# Fitting a nanobody to an Asp23/Gls24 family protein

This site on the Asp23/Gls24 family envelope stress response protein from an Anaerolineae bacterium posed a mixed chemical problem. A binder had to cover a largely nonpolar helix face, exposed backbone groups, and strands bearing opposite charges close together.

Target sequence: MDEHYEMPPGEVIIAPGVLVTIVAMTAQAQPGVLRLSPRTPSPGLGRIRPRGATAEGLRIDLLDDGAVLVEVHVIADPSARLQDLGKVLQTEITRALEHMAGTRVEAVNVFIDEVEFDGAELKS

Starting nanobody: QVQLVETGGGLVQPGGSLRLSCAASGFDIFFYAIGWARQVPGKGLEWVSYINGGGNARYQDSVKGRFTISRDNAKSTVYLQMNSLKPEDTAVYYCATIDSLRSSRRSGDSWGQGTQVTVSS

Structure prediction before any mutation:
Amino acid sequence: MDEHYEMPPGEVIIAPGVLVTIVAMTAQAQPGVLRLSPRTPSPGLGRIRPRGATAEGLRIDLLDDGAVLVEVHVIADPSARLQDLGKVLQTEITRALEHMAGTRVEAVNVFIDEVEFDGAELKS
Amino acid sequence: QVQLVETGGGLVQPGGSLRLSCAASGFDIFFYAIGWARQVPGKGLEWVSYINGGGNARYQDSVKGRFTISRDNAKSTVYLQMNSLKPEDTAVYYCATIDSLRSSRRSGDSWGQGTQVTVSS
């Protein structure tokens, strides 16, 4: 015997900024990620992006079918295996967006912009 | 407006402890690696420690095991617990994003006033 269960009327809408936070949280928690890169993927010269969100080192584009395209830029620890780090970031970001937000992920493009080796001394 | 305010410096004997605080306003620190640099007399500015929004921290070798960085994103604050202080730790300590510190020659970068730490007998 099936039990009929009615859901309340209404919608659940997840703001693109929440998706950016999920991606940032997931990326920054990975071993081997020192920080998000200052080379933030800005909209680009002459481009207009009415849908999506950006933050330090992050871009999320909302596609017409409700899926998302993710760009993430990181600075890596010298001890990291870079190909493995890239794959872990792709996997964990996809999993987090699908689990937490129910969002289909079209792609996760990972950019390892720098490996930060040494230097207590800062440029002046 | 973007602002970082350092507190917690002071005069302490060798072997002592201090806790520095960096209170941020005007931006969401969650997305940035925030940390500390110090201006040692006769030397340039050097980074000390930083921590990303996910809790991954990095330390320069000379402070590993003695300093601990932490963050409270809800309070927009980063802390530096400094233990086993040595005379060579004497410096003005500044809080900033680590990327700001790496490009610090630009005018207009957001810098706090700094907080003096003096370790002396």

All structures and outcomes came from computational prediction, and nothing was measured at the bench. Numbering ran sequentially along each chain, without an antibody scheme. Each step made substitutions in the template, meaning the best binder so far.

## 1. Asp99Thr and Arg105Phe

In the binder's CDR3, Asp99 formed a salt bridge with target Arg35 and lay against target Pro38, while Arg105 had no steady partner. The variant ranked far worse. It had no reliable pose, plausibly because neutral threonine could not replace the salt bridge.

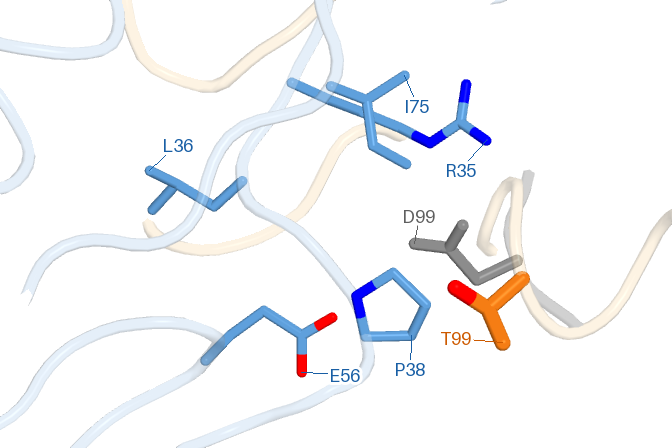
Asp99Thr overlaid on the template's pose, with the old side chain gray, the new one orange, and target residues including Arg35 and Pro38 blue. Each close-up shows one of several predicted models, with close polar atoms joined by dashes; the text goes by what most predictions agree on, which may be fewer bonds.

## 2. Tyr32Asn and Arg105Leu

Tyr32 in CDR1 rested on target Glu56, and Arg105 made no lasting contact. Computed binding went down. Asn32 lost the Glu56 contact, and Leu105 met target Leu122 while the binder's framework Leu45 lost it. The new packing may simply have replaced old packing, leaving the missing ring uncompensated.

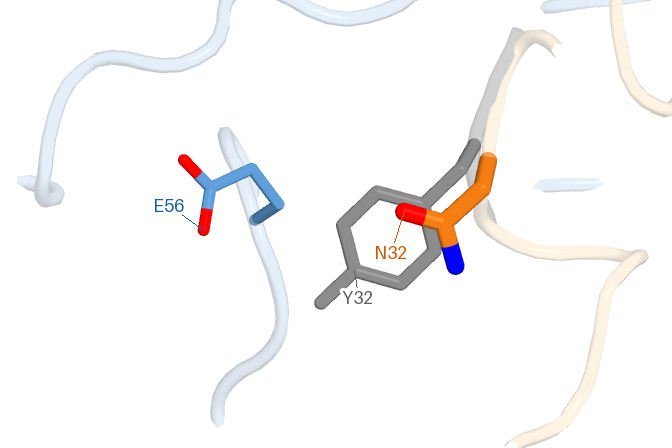
Tyr32Asn beside target Glu56.

## 3. Phe31His and Arg105His

CDR1's Phe31 nestled against target Val20, Thr21, Ala24 and Ala55, whereas Arg105 was unengaged. The result was a much poorer predicted binder that could not be placed with confidence. Histidine was probably too polar for this patch, although its effect was not isolated.

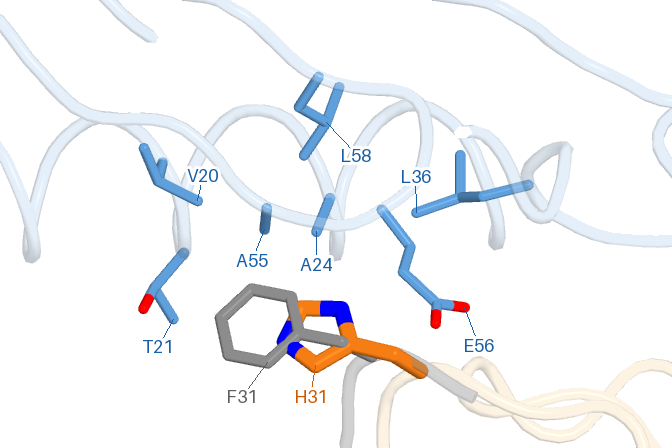
Phe31His among target Val20, Thr21, Ala24 and Ala55.

## 4. Tyr50Leu and Leu101Ile

Tyr50 in CDR2 hydrogen-bonded to target Arg35 and Glu116, and Leu101 in CDR3 touched target Leu122. The modelled interaction got far weaker, leaving no dependable pose. Leucine had no hydroxyl to offer the charged pair, and isoleucine's different branching may also have disturbed CDR3.

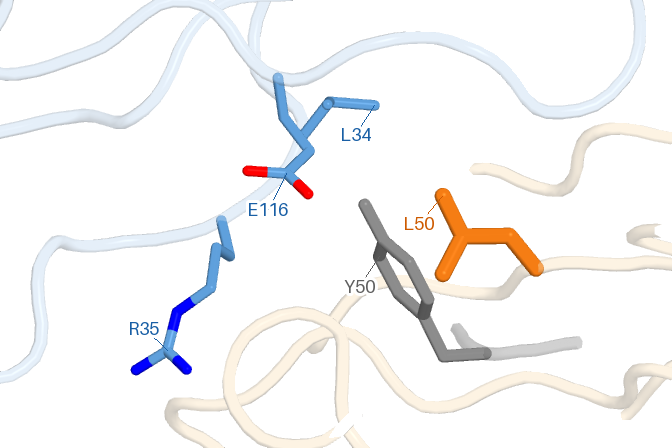
Tyr50Leu near target Leu34, Arg35 and Glu116.

## 5. Tyr50Glu and Arg102Ser

Binder Tyr50 linked target Arg35 and Glu116. CDR3's Arg102 formed salt bridges with target Glu114 and Glu116 but sat near the like-charged Arg35. The ranking stayed about the same, and the template was kept.

Glu50 gained a salt bridge to Arg35 while approaching the negative Glu116, and Ser102 only grazed target Glu121. Electrostatic gains and losses may have roughly cancelled.

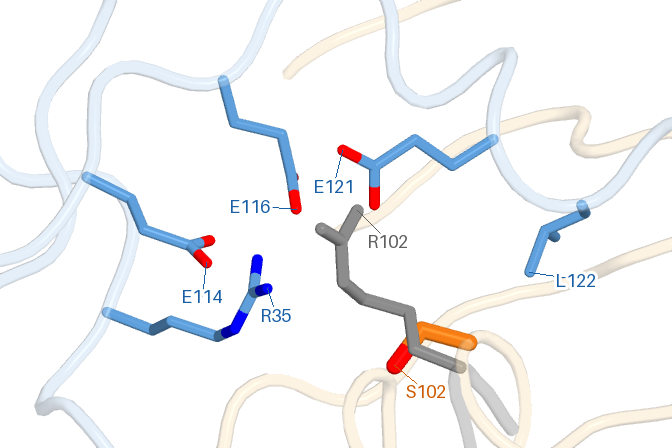
Arg102Ser with target Arg35, Glu114, Glu116 and Glu121.

## 6. Ile98Leu and Arg102Ser

Ile98 in CDR3 leaned on target Arg35, and Arg102 paired with target Glu114 and Glu116. This combination ranked worse.

Leu98 still met Arg35, but Ser102 scarcely reached Glu116. Binder Arg58 gained a salt bridge to target Asp118, while framework Leu45 and Trp47 lost their packing against target Leu122 and Ala120, respectively. With no Glu50 to compensate, these losses and the missing Arg102 bridges probably outweighed the gain.

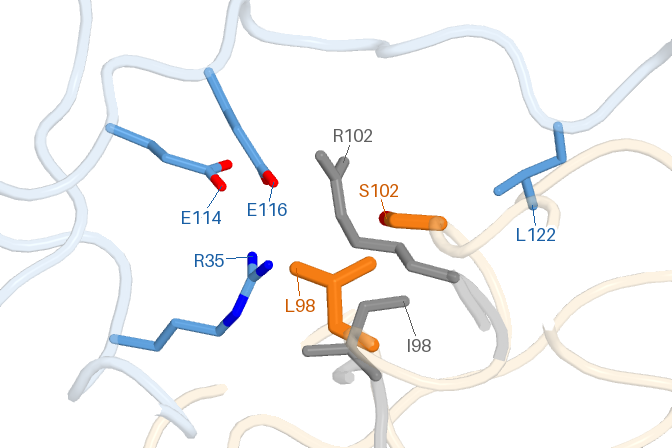
Ile98Leu and Arg102Ser near target Arg35, Glu114 and Glu116.

## 7. Asp99Met and Ser104Arg

Binder Asp99 paired with target Arg35, while Ser104 in CDR3 brushed target Lys123. Computed binding fell sharply, and no trustworthy pose emerged. Removing an acid beside arginine and adding a positive charge near lysine could both have hurt.

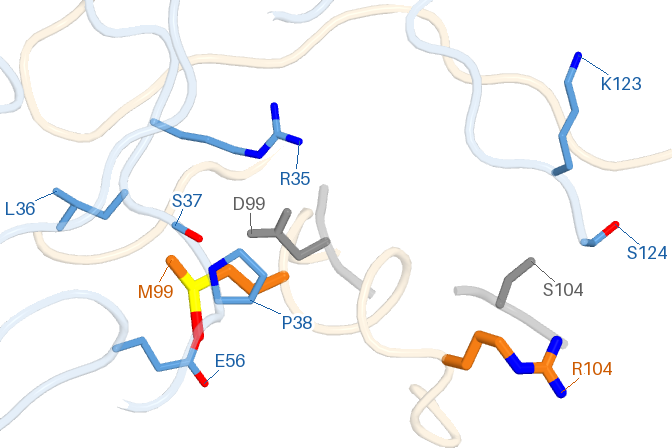
Asp99Met and Ser104Arg with target Arg35, Pro38 and Lys123.

## 8. Gly53Gln and Leu101Ile

The backbone of CDR2's Gly53 hydrogen-bonded to target Gln28, and Leu101 lay against target Leu122. The design ranked far below the template, with its placement uncertain. Position 53 may have lacked room for a side chain, but Leu101Ile, shared with step 4, was also a suspect.

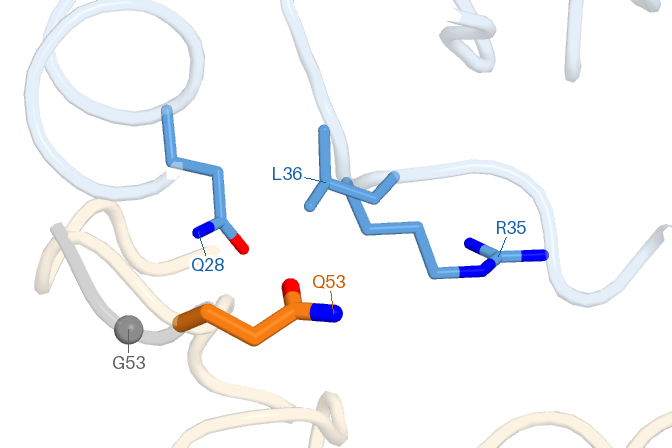
Gly53Gln near target Gln28, Arg35 and Leu36.

## 9. Phe31Asp and Asp99Leu

Binder Phe31 covered the target helix around Val20 and Ala24, and Asp99 countered the charge of target Arg35. Predicted binding dropped steeply, with no credible pose. Both substitutions looked mismatched, putting charge on a nonpolar surface and hydrocarbon where a salt bridge had been.

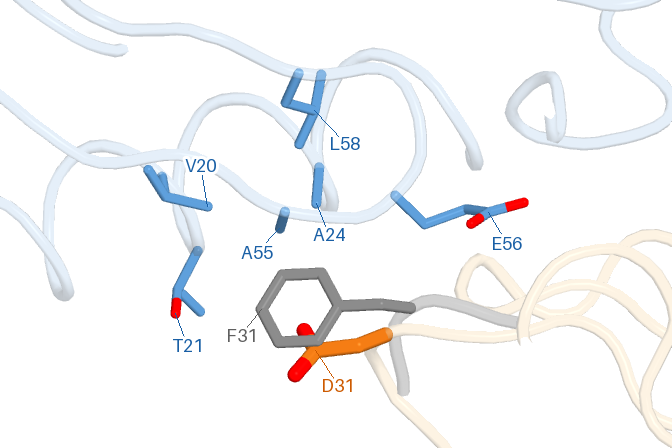
Phe31Asp superimposed on the template's pose beside target Val20, Thr21, Ala24 and Ala55.

## 10. Gly53Ile and Arg102Lys

Gly53 held target Gln28 through its backbone, and Arg102 engaged target Glu114 and Glu116. A far weaker modelled interaction followed, without a settled pose. Since lysine preserved the charge, crowding by isoleucine at position 53 seemed the likelier cause.

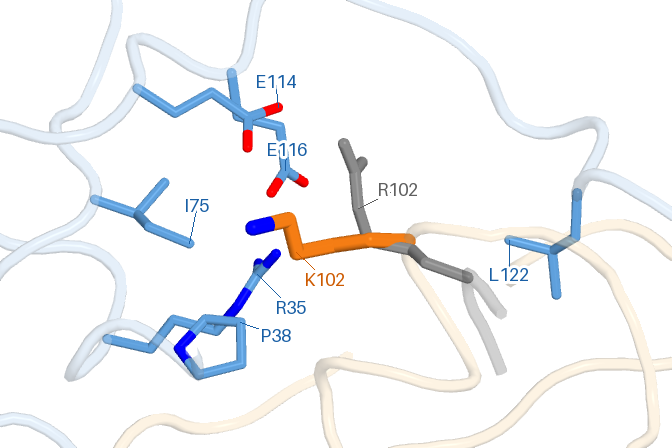
Arg102Lys laid over the template's pose near target Arg35, Glu114 and Glu116.

## 11. Phe30Gln and Ala33Asn

In CDR1, Phe30 covered target Thr21, Ala24 and Met25, and its backbone hydrogen-bonded to target Gln28. Ala33 sat against target Arg35. The pair made a much poorer predicted binder, whose contacts could not be assigned reliably. Glutamine may have suited the helix poorly, or asparagine may have crowded Arg35.

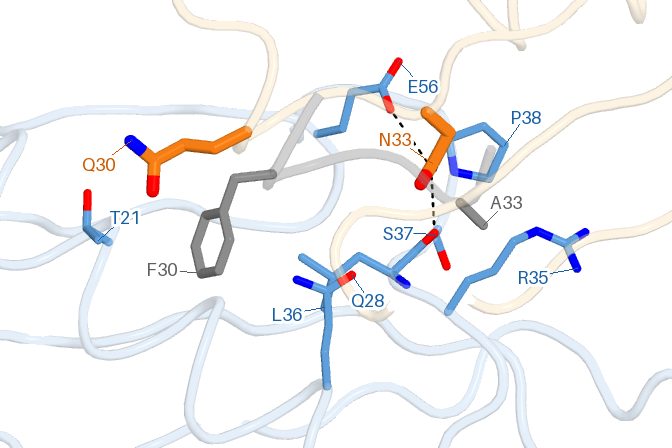
Phe30Gln and Ala33Asn with target Thr21, Gln28 and Arg35.

## 12. Asp28Glu and Ser103Gly

Neither Asp28 in the binder's CDR1 nor Ser103 in its CDR3 touched the target consistently. The variant ranked better and became the template. The new residues also lacked steady partners, so contacts did not explain the gain.

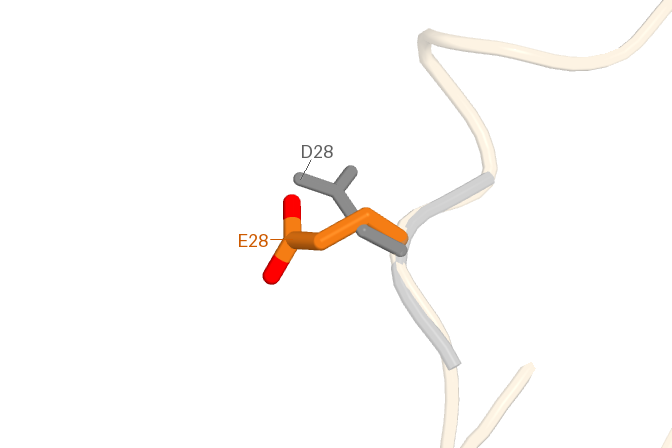
Asp28Glu, with no target residue close enough to draw.

## 13. Ser104Gly and Arg106Gln

In the new template, CDR3's Ser104 and Arg106 had no persistent target contacts. Computed binding went up, and both substitutions were carried forward. Gly104 lightly touched target Lys123, and Gln106 grazed target Ser124. Such faint contacts explained little, though a more flexible loop or less positive charge near Lys123 might have helped.

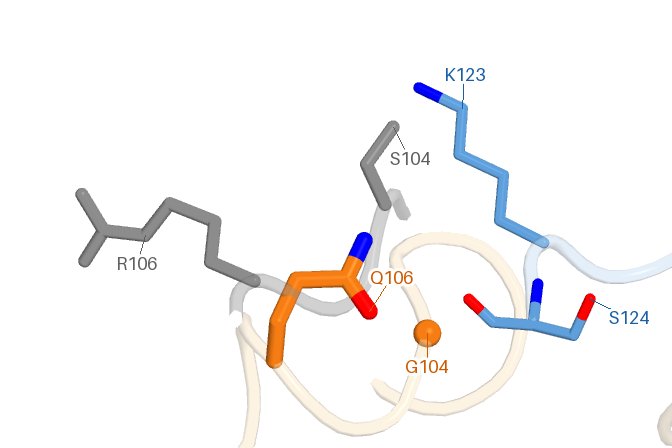
Ser104Gly and Arg106Gln beside target Lys123 and Ser124.

## 14. Phe30Leu and Ile98Ala

Binder Phe30 lay across target Thr21, Ala24 and Met25, while Ile98 contacted target Arg35. The modelled interaction got stronger, and this design became the template.

Leu30 kept the helix contacts and the backbone bond to target Gln28, and Ala98 still touched Arg35. Binder Asp99 now sat near the like-charged target Glu56. Smaller nonpolar side chains may have eased the fit, but neither substitution could be credited alone.

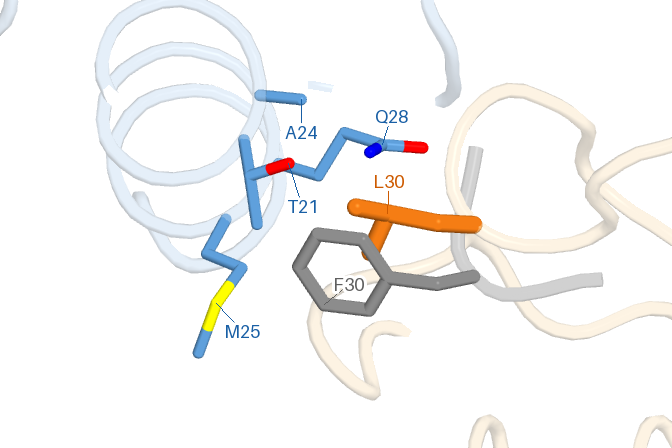
Phe30Leu against target Thr21, Ala24, Met25 and Gln28.

## 15. Asn52Gln and Asn56Tyr

These CDR2 asparagines hydrogen-bonded to the target backbone, Asn52 at Gln28, Val33 and Leu34, and Asn56 at Gln28, Gln30 and Val33. The variant ranked far worse and was set aside. No convincing pose remained, probably because the bonds depended on the reach and geometry of short amides.

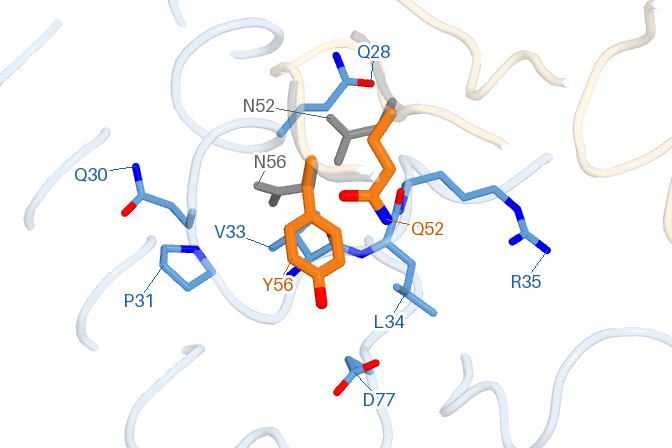
Asn52Gln and Asn56Tyr overlaid on the template's pose near target Gln28, Gln30, Val33 and Leu34.

## The best design and what the predictions favored

The design from step 14 was best overall and ranked far better than the start. It carried Asp28Glu, Phe30Leu, Ile98Ala, Ser103Gly, Ser104Gly and Arg106Gln, and its interface was confidently predicted.

Final nanobody: QVQLVETGGGLVQPGGSLRLSCAASGFEILFYAIGWARQVPGKGLEWVSYINGGGNARYQDSVKGRFTISRDNAKSTVYLQMNSLKPEDTAVYYCATADSLRGGRQSGDSWGQGTQVTVSS

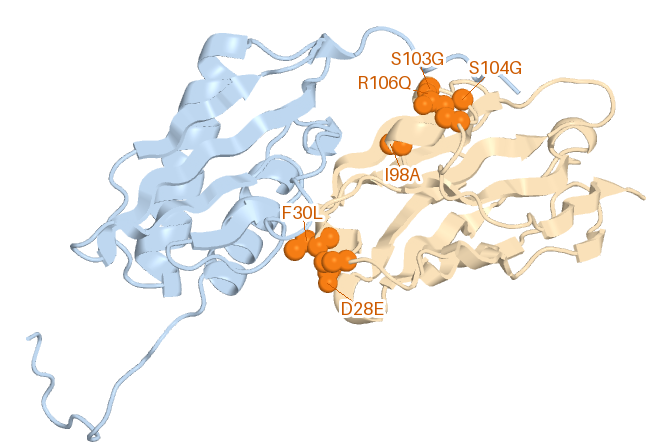
The final complex, with the target pale blue, the binder pale orange, and side chains that differ from the start as orange spheres.

The predictions favored nonpolar binder residues, Leu30 and Phe31, on the target helix, with Tyr32 against target Glu56. In CDR2 they favored Gly53 and the short amides Asn52 and Asn56, which met the target backbone. Target Arg35 was best accommodated by the binder's small Ala33 and Ala98, acidic Asp99, and a hydrogen-bonding or acidic residue at position 50. Binder Arg58 and Arg102 paired with target Glu116, while framework Leu45 and Trp47 covered target Leu122.

Because substitutions came in pairs, these single-position preferences remained inferences. Predicted gains came with changes at the interface's edge and with smaller nonpolar residues that preserved existing contacts. The changes to avoid were polar side chains on the helix face, larger residues at binder positions 52, 53 and 56, and loss of the polar partners of target Arg35.